Researcher: The target is a thiol-disulfide isomerase from Tsukamurella: MAVITLLTREGCGMCARAHDELTALRAEVPFDYEQVDVDAPGNTELRGEYGDMLPVVLLDGSTHSYWEVDVRRLRADLAT

The starting nanobody, numbered sequentially along its chain: EVQLVESGGGLVQAGGSLRLSCVASGIGANVNNMAWYRQPPGNERDWVATILGTTPIYADSVKGRFTVSRDNAKNTLYLQMNSLEPEDTATYYCWDLVRKIWGQGTLVTVSS

In silico complex, binder last:
């Protein structure tokens, strides 16, 4: 099963919107879904890599989109 | 609650290999988004490797020598360490990126 990871930060409005969109998509297409707080102490390498581009959506660990969820493309990629 | 327990550490000669394990247990445990860190004696905890879903990333100092992997059926994260050097001596910890918890650590000592 595919793993969707949302890289996020507390107080990020666009991150909250991305979460809502992924939650809605999950009702249509099954995937494992987890959120990662880039400001957590053990997540320093993620904060350095992605902190200026939040929210970031990863599909199986590969960057799929940043600043937003590309719902149409993500749905298509999950279908293959 | 989720707990992480590392094992597989020990004493090994330079050039040798070890495989570390990190078992995640508890309701909701998984090993989808995990990292390995190490703390050399008298030093700060340094990042070693991260696995996000199926994609690993490595610190430059371990690329080509260390491989991270996992077995989801067993909720276990692995670190295969090859071509070990004395500078790899440290306590190794796993870290859960999502649940923000550390394991207790396993000691690796590499002798020359």
């Amino acid at each position: 099963m595919a793993v969707i990871t949302l890289l996020t930060r507390e107080g990020c409005g666009m991150c909250a919107r991305a979460h809502d969109e992924l939650t809605a998509l999950r009702a249509e297409v099954p995937f494992d879904y987890e959120q990662v707080d880039v400001d957590a102490p053990g997540n320093t390498e993620l904060r350095g890599e992605y902190g200026d581009m939040l929210p970031v959506v990863l599909l199986d660990g590969s960057t799929h989109s940043y600043w937003e969820v590309d719902v149409r493309r993500l749905r298509a990629d999950l279908a293959t | 609650e989720v707990q992480l327990v590392e094992s597989g550490g020990g004493l090994v000669q330079a050039g040798g290999s070890l495989r570390l394990s990190c078992v995640a247990s508890g309701i909701g445990a998984n090993v989808n988004n995990m990292a390995w860190y190490r703390q050399p004696p008298g030093n700060e905890r340094d990042w070693v490797a991260t696995i996000l879903g199926t994609t690993p990333i490595y610190a430059d100092s371990v690329k080509g020598r260390f491989t991270v992997s996992r077995d989801n059926a067993k909720n276990t994260l692995y670190l295969q360490m090859n071509s070990l050097e004395p500078e790899d001596t440290a306590t190794y910890y796993c870290w859960d990126l999502v649940r923000k918890i550390w394991g207790q650590g396993t000691l690796v000592t590499v002798s020359s």

Modeller: All structures and binding effects here come from computation rather than measurement.

Researcher: In the binder's CDR2, Thr54 hydrogen-bonds to the backbone of target Asp60. In CDR3, Leu97 packs against target Val36 and Leu46, and its backbone bonds to Asn43. If we put asparagine in place of Thr54 and methionine in place of Leu97, do we lose affinity?

Modeller: No, we are predicted to gain it, and this becomes the baseline. Met97 keeps leucine's contacts and also packs against target Asn43, while Asn54 only grazes Asp60. Flexible methionine may fit well, but neither replacement can be credited separately.

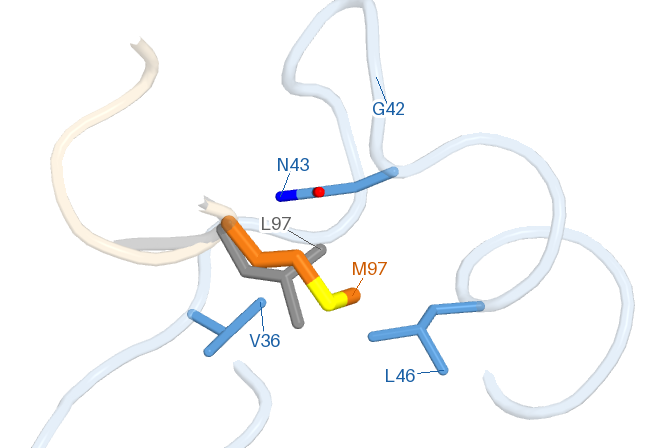
Methionine in place of Leu97 near target Val36, Asn43 and Leu46, with the old side chain gray, the new one orange and target residues blue. Here and below, any dashes link polar atoms that lie close in one sampled model; a bond that most other predictions lack is treated as absent in the text.

Researcher: Our CDR2 Leu52 rests on target Leu46, and CDR3 Lys100 touches target Ala40 and forms a salt bridge with Asp37. Briefly: phenylalanine in place of Leu52, glutamine in place of Lys100, and binding?

Modeller: The pair impairs predicted binding. Phe52 reaches target Leu7, Leu46, Leu58 and Gly61, but Gln100 keeps only Ala40. Losing the charge pair may contribute.

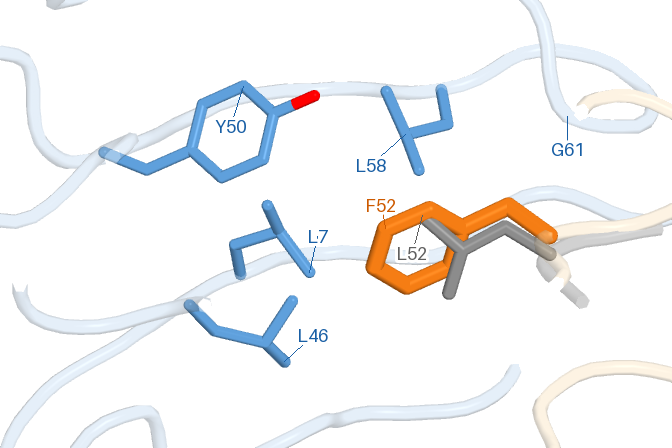
Phenylalanine in place of Leu52, with target Leu7, Leu46, Tyr50 and Leu58.

Researcher: Would a variant with only phenylalanine in place of Leu52, our contact with target Leu46, outcompete the baseline?

Modeller: No, the prediction is that it would lose. The ring touches target Thr5, Leu46 and Leu58, so the added contacts don't explain the drop. Phenylalanine is unfavorable on this baseline even with Lys100 intact.

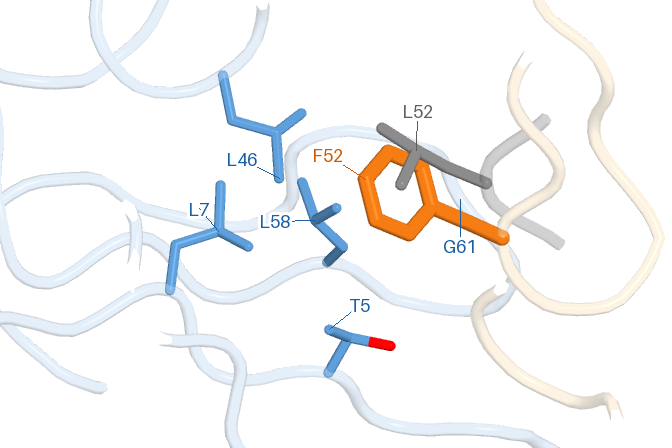
Phenylalanine in place of Leu52 alone, with target Thr5, Leu46 and Leu58.

Researcher: Asn32 in CDR1 packs against Val3 on a target strand. With glutamine in place of Asn32, do we lose affinity?

Modeller: Yes, predicted affinity falls sharply. Gln32 leaves Val3 and just brushes target Gly61. Our Leu52 gains target Tyr50, but our Thr55 and Lys100 lose their packing on target Gly61 and Asp37. The longer amide may unsettle how the loops sit.

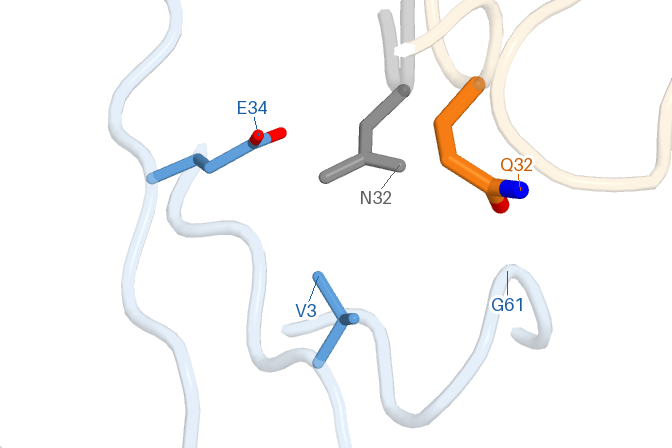
Glutamine in place of Asn32, with target Val3, Glu34 and Gly61.

Researcher: Our Leu52 sits on target Leu46, and Asn54 hardly reaches target Asp60. What do phenylalanine in place of Leu52 and threonine in place of Asn54 do to binding?

Modeller: They impair it in the prediction. Phe52 spreads over target Thr5, Leu7, Leu46, Tyr50 and Leu58, and Thr54 packs on target Gly61 with a backbone hydrogen bond. The richer contacts don't account for this, but restoring threonine evidently fails to rescue the ring.

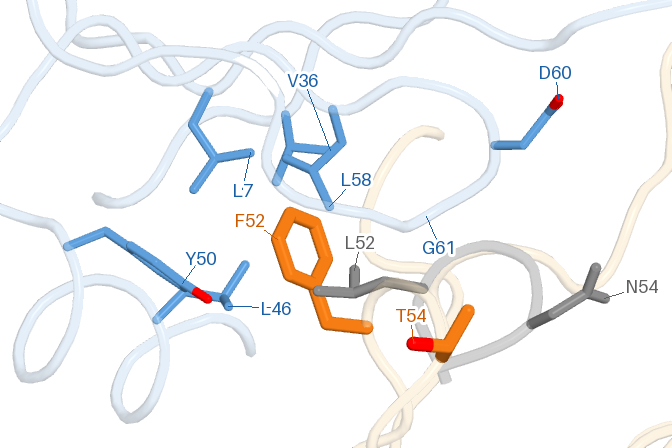
Phenylalanine in place of Leu52 and threonine in place of Asn54, with target Leu46, Tyr50, Leu58 and Gly61.

Researcher: Trp95 in CDR3 lies against target Pro41 and Gly42, hydrogen-bonding to the Gly42 backbone and to Asn43. Would a variant with threonine in place of Trp95 outcompete the baseline?

Modeller: No, it is expected to lose by a wide margin, and no reliable binding arrangement emerges. Glycine leaves the target's backbone exposed to a broad, flat ring, and threonine is probably too small to cover that loop.

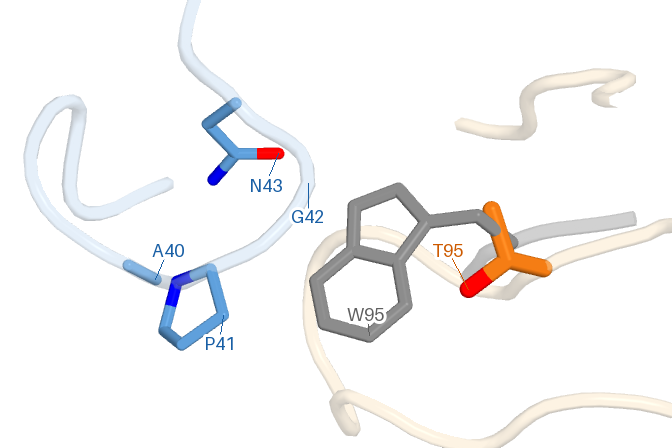
Threonine in place of Trp95, with target Pro41, Gly42 and Asn43.

Researcher: Target Glu34 takes a hydrogen bond from our CDR1 Asn30 and a salt bridge from CDR3 Arg99. With tyrosine in place of Asn30 and glutamate in place of Arg99, do we lose affinity?

Modeller: No, predicted affinity is about the same, and the baseline stays. Tyr30 skims Glu34 and Glu99 has no stable partner, while our Asn32 gains packing on Glu34. The salt bridge may be dispensable, as exposed ones often are, or the replacements may offset each other.

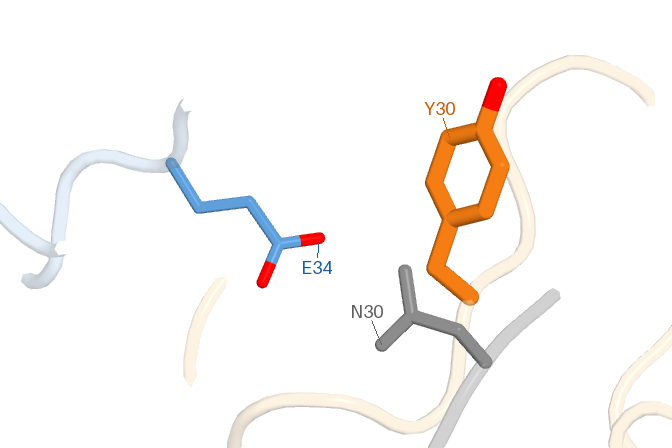
Tyrosine in place of Asn30, with target Glu34.

Researcher: Gly53 in CDR2 lightly touches target Asp60. Briefly: aspartate in place of Gly53 and binding?

Modeller: Predicted binding is badly impaired, and the binder has no dependable placement. Any side chain may crowd this spot or distort a turn that needs glycine. A negative charge beside Asp60 could add repulsion.

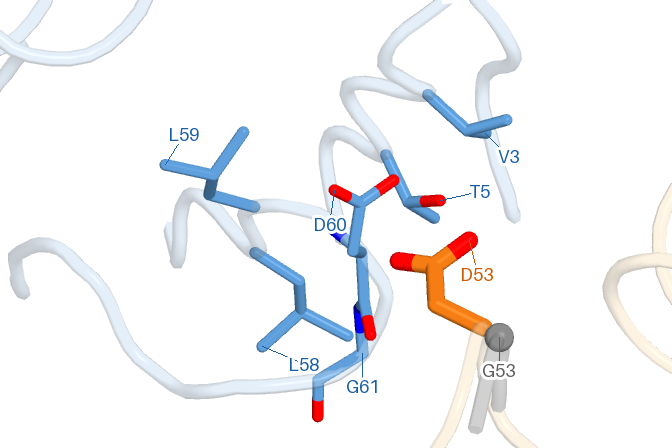
Aspartate in place of Gly53, laid onto the baseline's pose near target Leu58, Asp60 and Gly61.

Researcher: Our Asn32 and Leu52 contact target Val3 and Leu46, respectively. Would alanine in place of Asn32, with phenylalanine in place of Leu52, outcompete the baseline?

Modeller: No, it falls far behind in the prediction. Phe52 covers target Leu7, Leu46, Tyr50 and Leu58, but Ala32 holds nothing steadily. Our Asn33 loses its hydrogen bond to target Thr5, and our Thr55 comes off Gly61. Since phenylalanine alone costs less, alanine probably leaves CDR1 poorly supported.

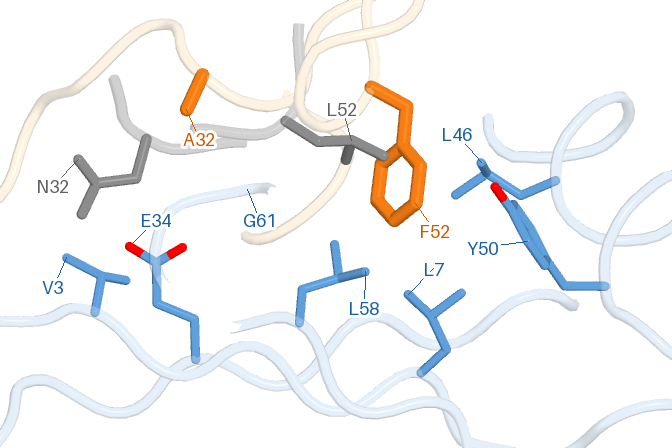
Alanine in place of Asn32 and phenylalanine in place of Leu52, with target Val3, Leu7, Leu46 and Tyr50.

Researcher: At those same contacts with target Val3 and Leu46, take methionine in place of Asn32 and phenylalanine in place of Leu52. Do we lose affinity?

Modeller: No, the modelled affinity rises, and both replacements enter the baseline. Met32 packs against target Asp60, and Phe52 against the hydrophobic patch of Leu7, Leu46, Tyr50, Val56 and Leu58. Our Asn54 now bonds to the backbone of target Asp60 and Gly61, although our Thr55 leaves Gly61 and Lys100 leaves Asp37. Methionine turns the phenylalanine variant from a loss into a gain, perhaps because its long nonpolar chain helps seat CDR2. Its effect alone is unknown.

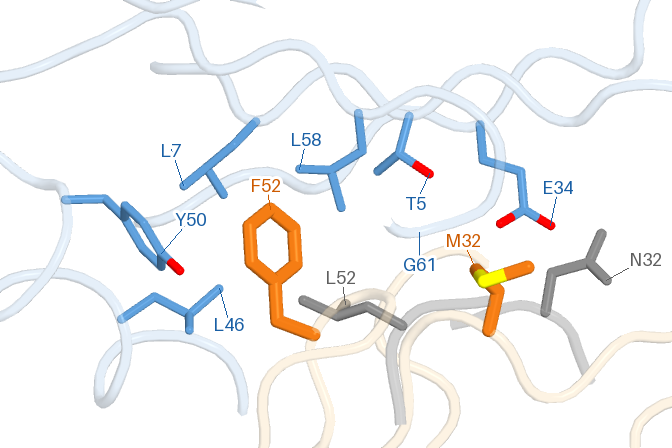
Methionine in place of Asn32 and phenylalanine in place of Leu52, with target Leu7, Leu46, Tyr50 and Leu58.

Researcher: Our Asn30 bonds to target Glu34, and Asn54 now bonds to target Asp60, Gly61 and Ser62. How does binding respond to tyrosine in place of Asn30 and threonine in place of Asn54?

Modeller: It is predicted to be much weaker. Tyr30 packs on target Val3, Asp32 and Glu34, bonding to Asp32. Thr54 keeps Gly61 but loses Asp60 and Ser62, and our Met97 loses its backbone bond to target Asn43. Tyrosine was tolerated in an earlier pair, so I suspect the shorter reach of threonine, though this variant can't separate them.

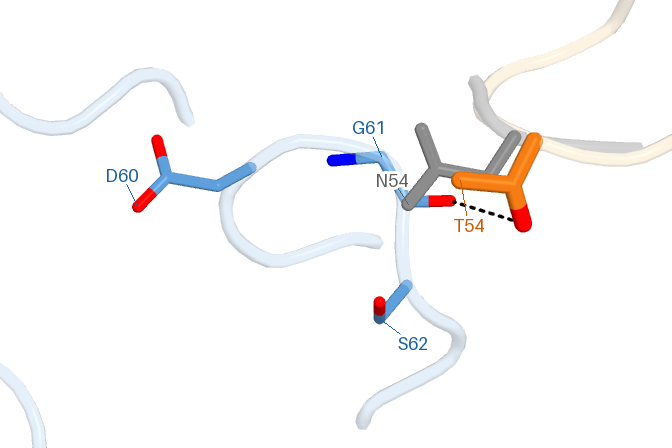
Threonine in place of Asn54, with target Asp60, Gly61 and Ser62.

Researcher: Our Phe52 covers the patch around target Leu46, and Arg99 pairs with target Glu34. Would valine in place of Phe52, with threonine in place of Arg99, outcompete the baseline?

Modeller: No, it is expected to lose heavily. Val52 reaches only target Leu7 and Leu46, and Thr99 finds no lasting contact. Our Tyr37 and Trp95 also lose packing on target Gly42. Valine may underfill the patch, though the missing salt bridge could contribute.

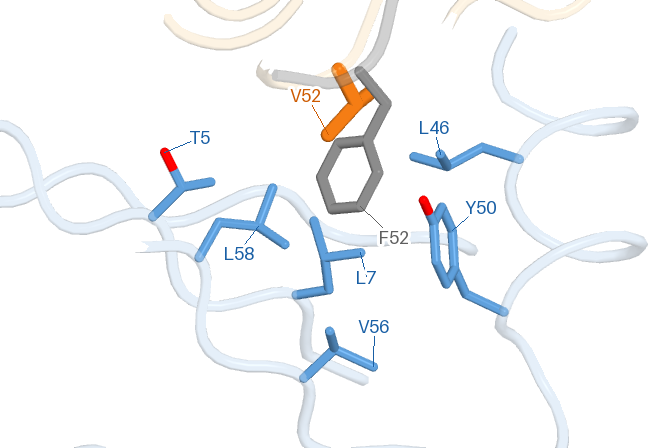
Valine in place of Phe52, with target Leu7, Leu46, Tyr50, Val56 and Leu58.

Researcher: While Phe52 fills that patch, Ile57 in CDR2 just grazes target Leu46. With leucine in place of Phe52 and valine in place of Ile57, do we lose affinity?

Modeller: Yes, predicted affinity drops steeply. Leu52 retains only target Leu46 and Leu58, and Val57 makes no steady contact. Our Met32 leaves target Asp60 and Asn54 loosens on Gly61, although our Lys100 regains target Asp37 and Trp102 reaches Gly42. This fits methionine and phenylalanine working together, but the smaller Val57 may share the blame.

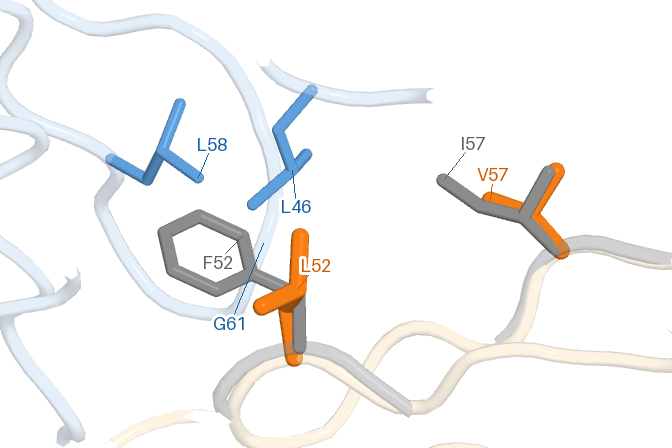
Leucine in place of Phe52 and valine in place of Ile57, with the old binder laid onto the new pose near target Leu46, Leu58 and Gly61.

Researcher: Our Gly53 brushes target Leu58 and Gly61, and Arg99 pairs with target Glu34. Briefly: leucine in place of Gly53, valine in place of Arg99, and binding?

Modeller: Severely impaired in the prediction, with no trustworthy arrangement of the complex. Valine's share is unknown, but a charged and a nonpolar residue at 53 have now both accompanied this result, suggesting a limit of space or backbone shape.

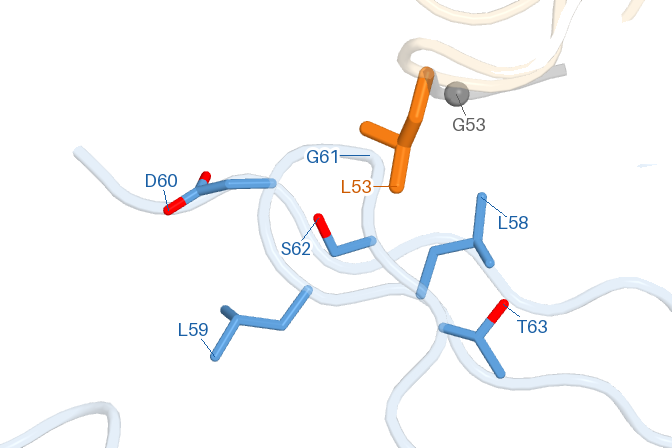
Leucine in place of Gly53, laid onto the baseline's pose near target Leu58, Asp60 and Gly61.

Researcher: Our Met97 packs against target Val36, Asn43 and Leu46, with a backbone bond to Asn43. Would leucine in place of Met97 outcompete the baseline?

Modeller: Yes, the prediction says it would, so leucine is carried forward. It keeps Val36 and both interactions with Asn43 but gives up Leu46, so contacts don't explain the gain. With Phe52 covering Leu46, a compact, less flexible side chain may be enough.

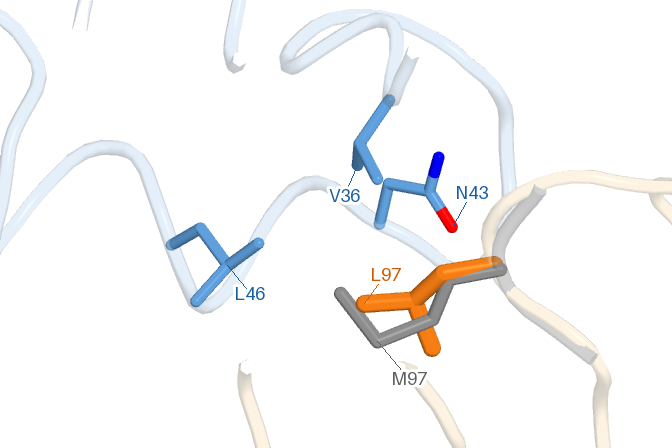
Leucine in place of Met97, with target Val36, Asn43 and Leu46.

Researcher: Our Trp95 holds target Gly42 and Asn43, and Lys100 rests on target Ala40. With histidine in place of Trp95 and tyrosine in place of Lys100, do we lose affinity?

Modeller: Yes, a great deal of predicted affinity. His95 makes no stable contact, and Tyr100 only skims target Asp37 and Ala40. Our framework Tyr37 lets go of target Gly42 and Leu97 leaves Val36, while our Phe52 and Ile57 gain packing on Val36 and Leu46. Histidine's smaller ring probably cannot stand in for tryptophan, though tyrosine may also cost something.

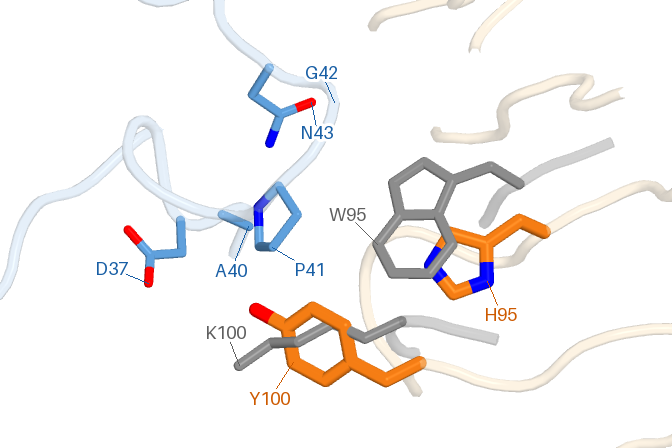
Histidine in place of Trp95 and tyrosine in place of Lys100, with target Asp37, Ala40, Gly42 and Asn43.

Researcher: At those same contacts with the target's Ala40 to Asn43 stretch, what do aspartate in place of Trp95 and proline in place of Lys100 do to binding?

Modeller: They greatly impair predicted binding. Neither holds the target steadily. Our Tyr37 and Ile57 lose packing on target Gly42 and Glu45, and our Leu97 loses its backbone bond to Asn43. Aspartate lacks the broad ring, and proline may also bend CDR3.

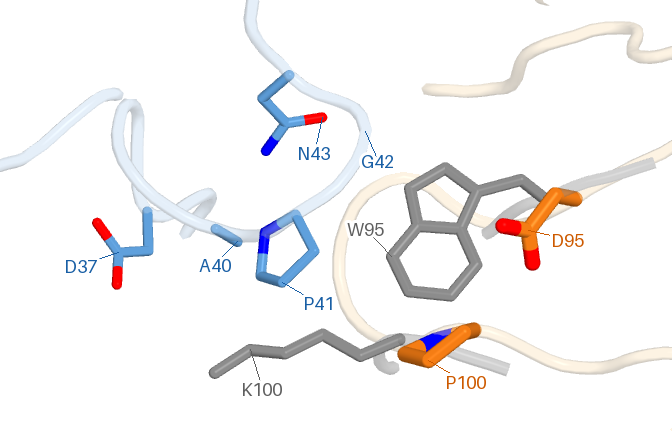
Aspartate in place of Trp95 and proline in place of Lys100, with target Asp37, Ala40, Gly42 and Asn43.

Researcher: Which design comes out best overall?

Modeller: The one with methionine in place of Asn32, phenylalanine in place of Leu52 and asparagine in place of Thr54, with the original Leu97 restored. It is predicted to bind far better than the start, with a confidently modelled interface.

Its sequence is: EVQLVESGGGLVQAGGSLRLSCVASGIGANVMNMAWYRQPPGNERDWVATIFGNTPIYADSVKGRFTVSRDNAKNTLYLQMNSLEPEDTATYYCWDLVRKIWGQGTLVTVSS

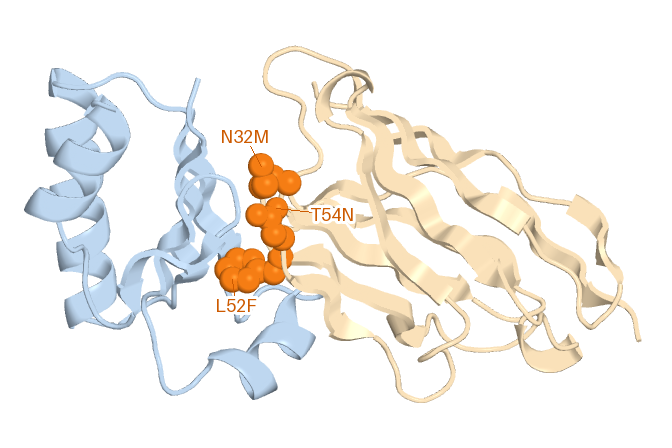
The final complex, with the target pale blue, the binder pale orange and the side chains that differ from the start as orange spheres.

Researcher: What does this target want from a binder?

Modeller: The predictions favor tryptophan at 95 against target Gly42 and Asn43, supported by our Tyr37, and leucine at 97 against target Val36 and Asn43. They favor phenylalanine at 52 on target Leu7, Leu46, Tyr50 and Leu58, provided it comes with methionine at 32, which finally rests on target Val3. In CDR2 they favor glycine at 53 and asparagine at 54, bonding along target Asp60 to Ser62.

Our Asn30, Asn33 and Arg99 supply polar partners for target Glu34, though the salt bridges appear less essential. The predictions argue against shrinking Trp95, adding a side chain at 53, putting glutamine or alanine at 32, or shrinking Phe52 once Met32 is present.